Biochemist: Our target is the UPF0235 protein ENJ57_07570 from Alphaproteobacteria, or possibly one domain of it.

Its sequence: MPAPAPVFSVLSDGLRLSIRLTPKSSRDAIDGVVALADGQKVLRARVRAVPEKGKANTALIRLLAKTLKLPRSQVTLASGATSRIKTVKLEGDPARLRPGVETMLSRLAQETGS

The starting antibody Fv: VH: EVQLVQSGPELKKPGASVKVSCKASGYNFKDYYMNWVRQAPGQGLEWMGWINTKTGKPTYADDFKGRFVFSLDTSVSTAYLQISSLKAEDTAVYYCERSSTGYNWGQGTLVTVSS VL: DIQVTQSPSSLSASVGDRVTITCITSTDIGFGLNWYQQKPGKVPKLLISGASELQPGVPSRFSGSGSGTDFTLTISSLQPEDVATYYCLQLTFLSSTFGQGTKVEIK

Co-folded model of the target and the binder:
Amino acid sequence: MPAPAPVFSVLSDGLRLSIRLTPKSSRDAIDGVVALADGQKVLRARVRAVPEKGKANTALIRLLAKTLKLPRSQVTLASGATSRIKTVKLEGDPARLRPGVETMLSRLAQETGS
Amino acid sequence: EVQLVQSGPELKKPGASVKVSCKASGYNFKDYYMNWVRQAPGQGLEWMGWINTKTGKPTYADDFKGRFVFSLDTSVSTAYLQISSLKAEDTAVYYCERSSTGYNWGQGTLVTVSS
Amino acid sequence: DIQVTQSPSSLSASVGDRVTITCITSTDIGFGLNWYQQKPGKVPKLLISGASELQPGVPSRFSGSGSGTDFTLTISSLQPEDVATYYCLQLTFLSSTFGQGTKVEIK
Repeated sequence: MPAPAPVFSVLSDGLRLSIRLTPKSSRDAIDGVVALADGQKVLRARVRAVPEKGKANTALIRLLAKTLKLPRSQVTLASGATSRIKTVKLEGDPARLRPGVETMLSRLAQETGS
Repeated sequence: EVQLVQSGPELKKPGASVKVSCKASGYNFKDYYMNWVRQAPGQGLEWMGWINTKTGKPTYADDFKGRFVFSLDTSVSTAYLQISSLKAEDTAVYYCERSSTGYNWGQGTLVTVSS
Repeated sequence: DIQVTQSPSSLSASVGDRVTITCITSTDIGFGLNWYQQKPGKVPKLLISGASELQPGVPSRFSGSGSGTDFTLTISSLQPEDVATYYCLQLTFLSSTFGQGTKVEIK
């Protein structure tokens, strides 16, 4: 059996994160990792922003940049502009990005009792 | 196998310039950032900054903004460190280091600045 | 830049002793800390990445622990070949900073 796909993949110039975004929520938050029906793992994120005119996507980018302590210019939407399942690219040295993402994942797991 | 081979030692007078090279082999040069590290004689390691080998965009630590310039020649898989207006305190061994795992270091280049 | 305070600056211990080196950072860096060993005249060698991940070929007497701002490198039973200077390195998205180094000697 192949291992479940990880939440992130390593690129030569960054990391790629898989996200399920819920817009028009009561808060901006990253809630943890969830598995989709096909076994793919994604970060579950919520934003207050409405889904119209890219506002939810902009709020997601801001939320991730703040959580990961990255400049907003280093966080971009790679795919899924009109989908709730999105791919976000973190630009930078994977050696520096990976510890930050793994720290976030570890703390999310502690908060959920995973 | 991954190798980073640096240019030979340099002896310079104050006010001169120097360009240290770091030739990479055994991997795709544009797939990894290149870091520069300095070590003055008998002193600790100092991280100088890095360069994105895909875009050529450098990032410098605060103490190395100004006289220190990172550059590339991707056609020969080579990174460069140029230091202008050399000062005696620039005397050090300069290392290149391939990013990712932090395990591939050049052999170091001694730059000596004396009158 | 993030400040990194490494202690002690030097130590002397006997073969077989447990050795502990610490690094404290000025801000929370999560797991973003590496440990390096540098023997005289040699290039630095990565021992531990991500605060606690032992690198291939590094003896199991080396271990790393901590997260956030407080980090420790431990040598459980010091050996003659462990005489070296040890450095921590903080790695964040925006910067890297070495600790001042810890020179380890045998009594």

Where is the site?

Structural biologist: It spans a helical stretch from A95 to R107, with loop residues S12, K69 to P71, G92 and D93. H: and L: mark the antibody's heavy and light chains, numbered sequentially; target residues have no prefix. Every structure and binding outcome here is an in silico prediction, not a measurement. Each variant is built on and compared with the baseline, the best design so far.

Biochemist: What does H:Y33I do?

Structural biologist: H:Y33, in CDR-H1, lies against G92 and D93. The variant scores far below the baseline. It has no reliable placement on the target, so I can only infer that isoleucine cannot replace the flat ring against this loop.

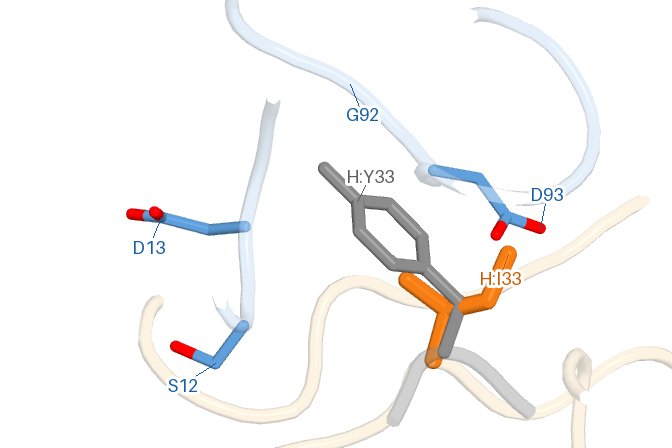
H:Y33I overlaid on the baseline's pose near S12, D13, G92 and D93, with the old side chain gray, the new one orange and target residues blue. Only one of the repeated predictions is pictured each time, with dashes for its possible hydrogen bonds; the text goes by what most predictions agree on, which may be fewer bonds.

Biochemist: And L:F31L?

Structural biologist: L:F31, in CDR-L1, rests on E102, T103 and S106, and makes a backbone hydrogen bond with T103. This swap ranks higher and becomes the baseline. Leucine loses S106 but keeps the rest, so a smaller hydrophobic group may fit the helix more comfortably.

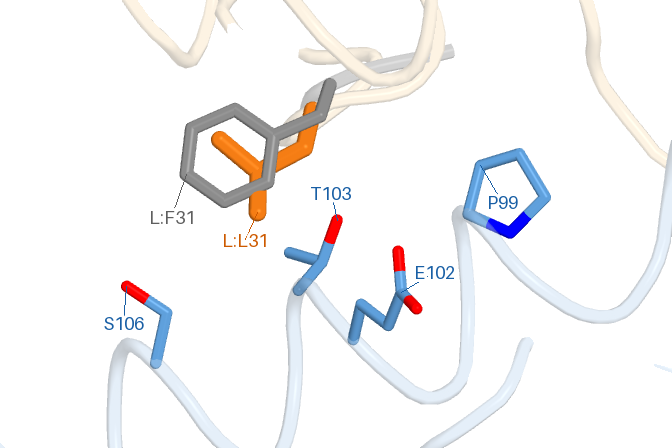
L:F31L with P99, E102, T103 and S106.

Biochemist: What about L:E53K with L:L94R?

Structural biologist: L:E53, in CDR-L2, sits near the similarly negative E102, while L:L94, in CDR-L3, has no lasting contact. The pair outperforms the baseline in silico, and both carry forward. L:K53 forms a salt bridge with E102, though it also approaches the positive R98; L:R94 just grazes P71. Turning repulsion into attraction is a plausible explanation, but neither swap is tested alone.

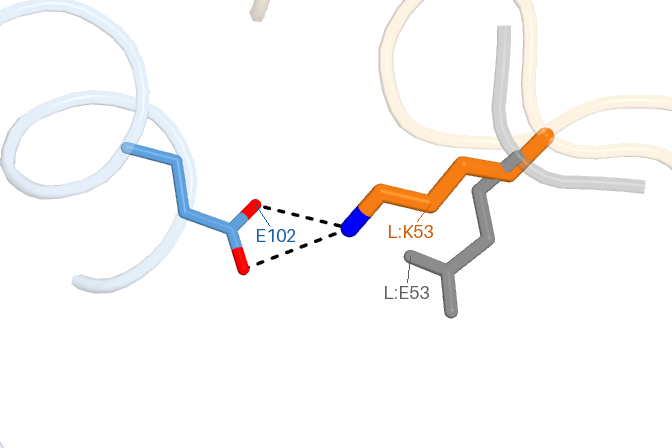
L:E53K beside E102.

Biochemist: How do H:Y33F, H:P58T and L:L91I fare together?

Structural biologist: H:Y33 covers G92 and D93, H:P58 in CDR-H2 makes no regular contact, and L:L91 in CDR-L3 brushes A95 and R96. The variant scores above the baseline and replaces it. H:F33 keeps the ring's contacts, H:T58 remains uninvolved, and L:I91 settles against R96. That closer fit may help, although the credit belongs to the set.

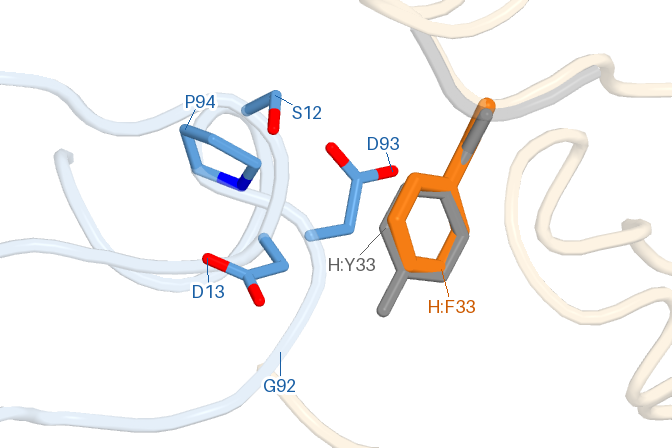
H:Y33F with S12, D13, G92, D93 and P94.

Biochemist: What happens with H:F33N and L:F93H?

Structural biologist: H:F33 lies on G92 and D93, and L:F93, in CDR-L3, nestles among L70, P71, Q74 and L97. The result ranks far lower, with no dependable bound arrangement. Both swaps put polar groups where hydrophobic rings were, and either could be responsible.

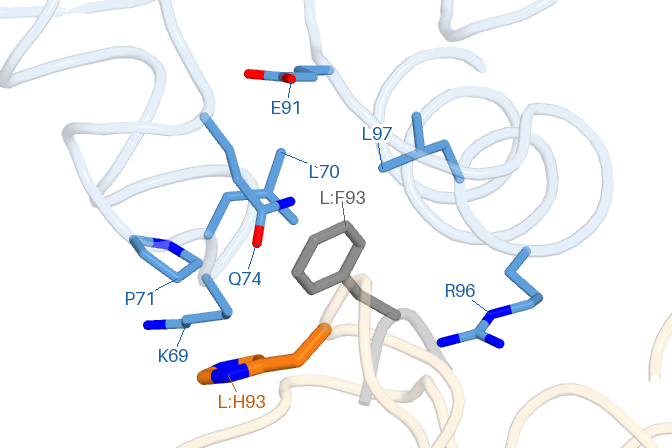
L:F93H with K69, L70, P71, Q74, E91, R96 and L97.

Biochemist: And L:L31S with L:R94V?

Structural biologist: L:L31 meets T103 through packing and a backbone hydrogen bond; L:R94 skims P71. This pair underperforms badly in silico. Serine hardly reaches T103, while valine rests on P71. H:F33 gains D13 and H:K57 forms a salt bridge with E91, but the L:K53 bridge to E102 and the L:D28 backbone bond to K69 disappear. The light chain's hold on the helix seems to loosen, perhaps because serine is too small.

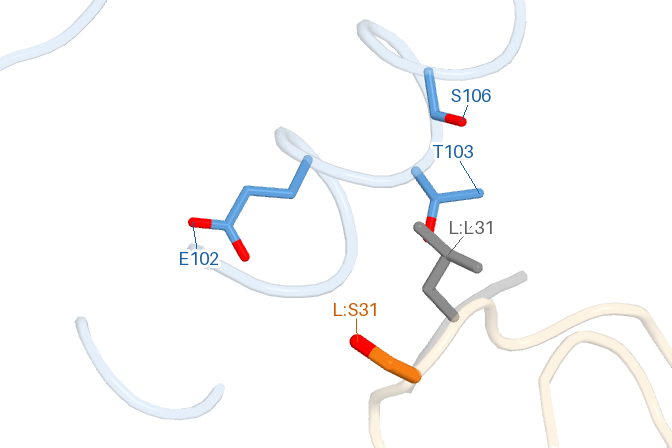
L:L31S with E102, T103 and S106.

Biochemist: What about L:L31W, L:F93Y and L:R94P?

Structural biologist: The original residues touch T103, the patch around L70, and the edge of P71, respectively. The variant scores far below the baseline. The antibody shifts: tryptophan contacts T103 and R107 without the backbone bond, and tyrosine and proline merely brush R96. L:D28 still touches K69 but loses its backbone bond there and its salt bridge with R107, and H:D31 leaves S12. Tryptophan's bulk or proline's rigidity could be displacing the loops.

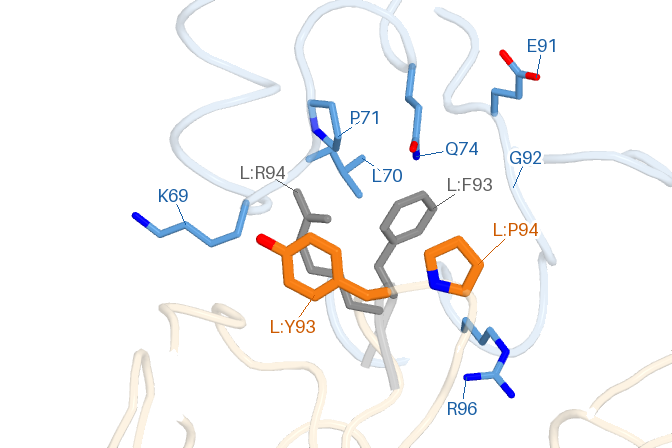
L:F93Y and L:R94P with K69, L70, P71, Q74, E91, G92 and R96.

Biochemist: How about L:I91F, L:F93Q and L:S96G?

Structural biologist: All sit in CDR-L3. L:I91 leans on R96, L:F93 covers the L70 patch, and L:S96 hydrogen-bonds to R96. Together the swaps rank much lower. L:F91 reaches A95 as well as R96, but glutamine retains only L70, and glycine has no hydroxyl to bond with R96. Those losses probably outweigh the added contact.

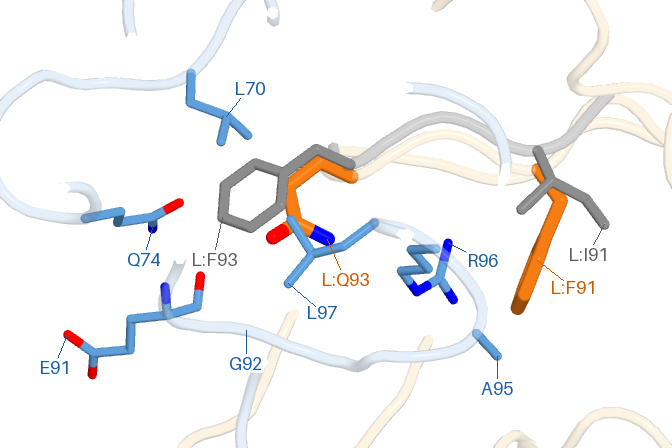
L:F93Q and L:I91F with L70, Q74, E91, G92, A95, R96 and L97.

Biochemist: What does H:S99A do?

Structural biologist: H:S99, in CDR-H3, hydrogen-bonds to D93. Alanine underperforms by a wide margin in silico, making only glancing contact with D93 and A95. Since the swap removes just a hydroxyl, that bond appears important, likely because an aspartate at an interface needs a polar partner.

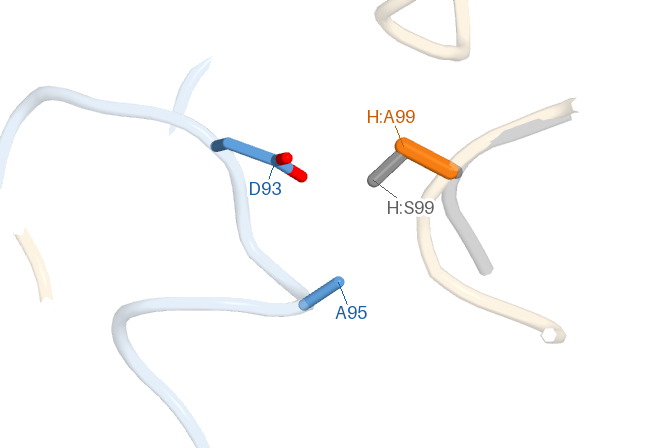
H:S99A with D93 and A95.

Biochemist: And H:F33I?

Structural biologist: Here the ring against G92 and D93 is phenylalanine's. The variant scores far below the baseline. Isoleucine keeps D93 but loses G92, and H:W50 comes away from R96. As with H:Y33I, hydrophobicity alone seems insufficient. Glycine leaves its backbone exposed, and a flat ring probably covers it better than a branched side chain.

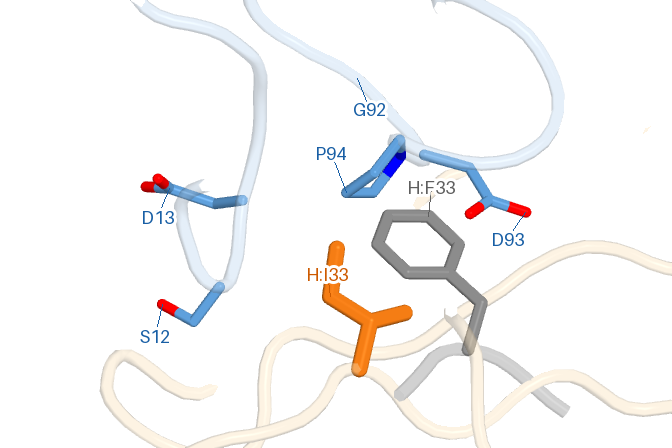
H:F33I with S12, D13, G92, D93 and P94.

Biochemist: What about L:F93Y by itself?

Structural biologist: L:F93 touches L70, P71, Q74 and L97. Tyrosine ranks about level, so the baseline stays. It gives up L97 but holds the others, while H:N35 gains a hydrogen bond to R96 and H:W47 moves against that arginine. The hydroxyl looks tolerable, which suggests the earlier drop with L:F93Y involves L:L31W, L:R94P or the combination.

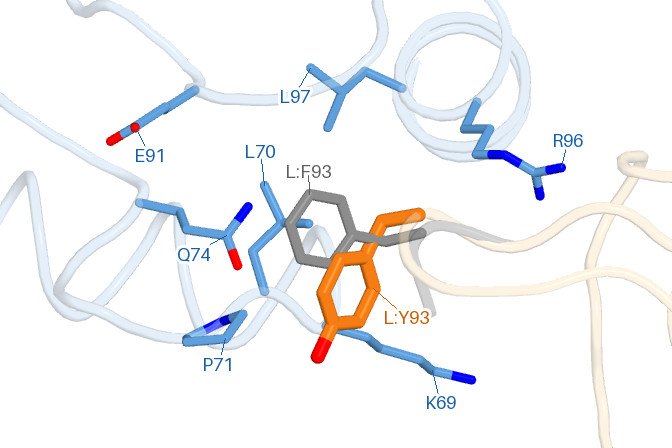
L:F93Y with K69, L70, P71, Q74, E91, R96 and L97.

Biochemist: And H:K30T with H:F33Y?

Structural biologist: H:K30, in CDR-H1, has no consistent target contact, and H:F33 covers G92 and D93. The variant scores about the same and is not kept. Threonine also stays off the target, and tyrosine preserves the ring's contacts, so the interface seems little disturbed.

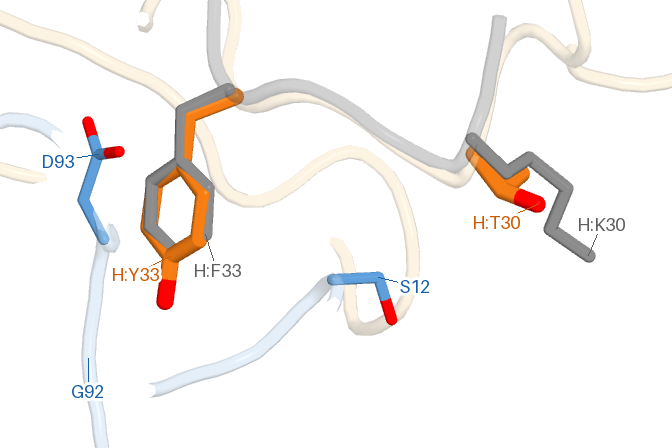
H:F33Y, from the variant with H:K30T, beside S12, G92 and D93.

Biochemist: How does H:F33T compare?

Structural biologist: Again the swap replaces the ring on G92 and D93. It ranks lower. Threonine holds only D93, and although L:L31 picks up E102, H:K54 loses its hydrogen bond to S12, L:D28 its backbone bond to K69, and L:F93 its contact with Q74. Uncovering G92 fits the isoleucine result, but the contacts don't explain why threonine costs less.

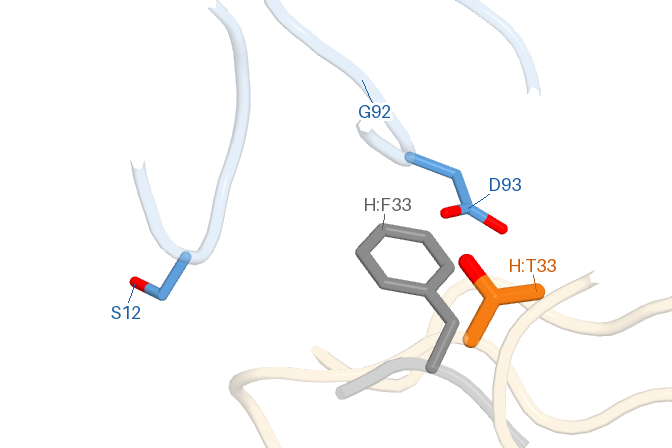
H:F33T with S12, G92 and D93.

Biochemist: What about H:F33Y alone?

Structural biologist: Starting from phenylalanine on G92 and D93, this performs on a par with the baseline in silico, and the baseline stays. Tyrosine keeps those contacts, though L:D28 loses its backbone bond to K69. Either ring appears to serve, so the earlier gain that included H:Y33F more likely comes from L:L91I, H:P58T or both.

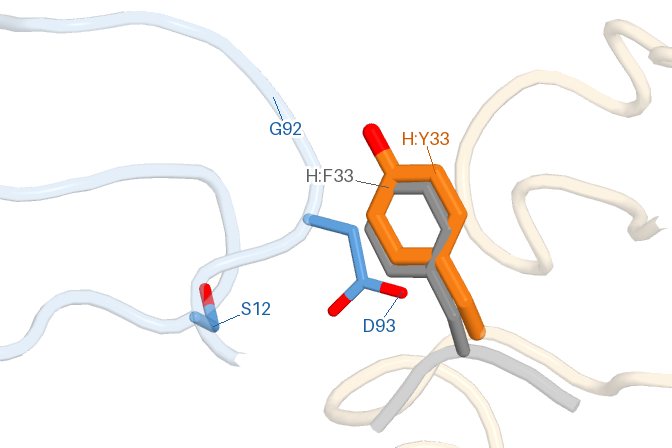
H:F33Y with S12, G92 and D93.

Biochemist: And H:F33E, L:L31G and L:G32I?

Structural biologist: H:F33 lies on G92 and D93, L:L31 holds T103, and L:G32, in CDR-L1, grazes P99. The variant scores far below the baseline, and its position on the target is uncertain. Glutamate could repel D93, glycine removes the leucine side chain, and isoleucine might crowd P99, but these effects cannot be separated.

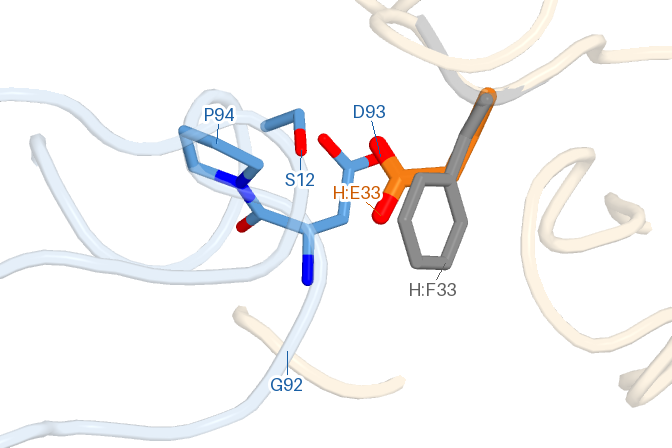
H:F33E overlaid on the baseline's pose near S12, G92, D93 and P94.

Biochemist: Which design comes out best overall?

Structural biologist: The one carrying H:Y33F, H:P58T, L:F31L, L:E53K, L:L91I and L:L94R. It ranks far higher than the start in predicted binding, with a confidently modelled interface.

Its sequence: VH: EVQLVQSGPELKKPGASVKVSCKASGYNFKDYFMNWVRQAPGQGLEWMGWINTKTGKTTYADDFKGRFVFSLDTSVSTAYLQISSLKAEDTAVYYCERSSTGYNWGQGTLVTVSS VL: DIQVTQSPSSLSASVGDRVTITCITSTDIGLGLNWYQQKPGKVPKLLISGASKLQPGVPSRFSGSGSGTDFTLTISSLQPEDVATYYCLQITFRSSTFGQGTKVEIK

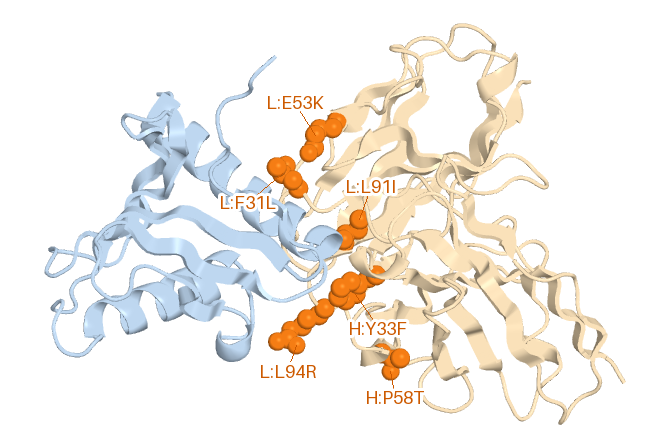
The final complex, with the target pale blue, the antibody pale orange and side chains that differ from the start as orange spheres.

Biochemist: So what does this target want from a binder?

Structural biologist: The predictions favor phenylalanine or tyrosine at H:33 against G92 and D93, with the H:S99 hydroxyl bonding to D93. Single swaps support both points. They also favor either ring at L:93 on the L70 patch, and leucine over phenylalanine at L:31 against T103.

R96 is a hub in the modelled complex, flanked by H:W50 and L:I91 and hydrogen-bonded to L:T92, L:S95 and L:S96. Around the edge, L:K53 pairs with E102, L:D28 pairs with K69 and R107, and H:D31 and H:K54 meet S12, although none of these is tested alone.

The predictions argue against removing the H:33 ring or the H:S99 hydroxyl. More tentatively, since the evidence comes from combined swaps, they discourage tiny or very bulky residues at L:31, histidine or glutamine at L:93, glycine at L:96, and a negative charge facing E102.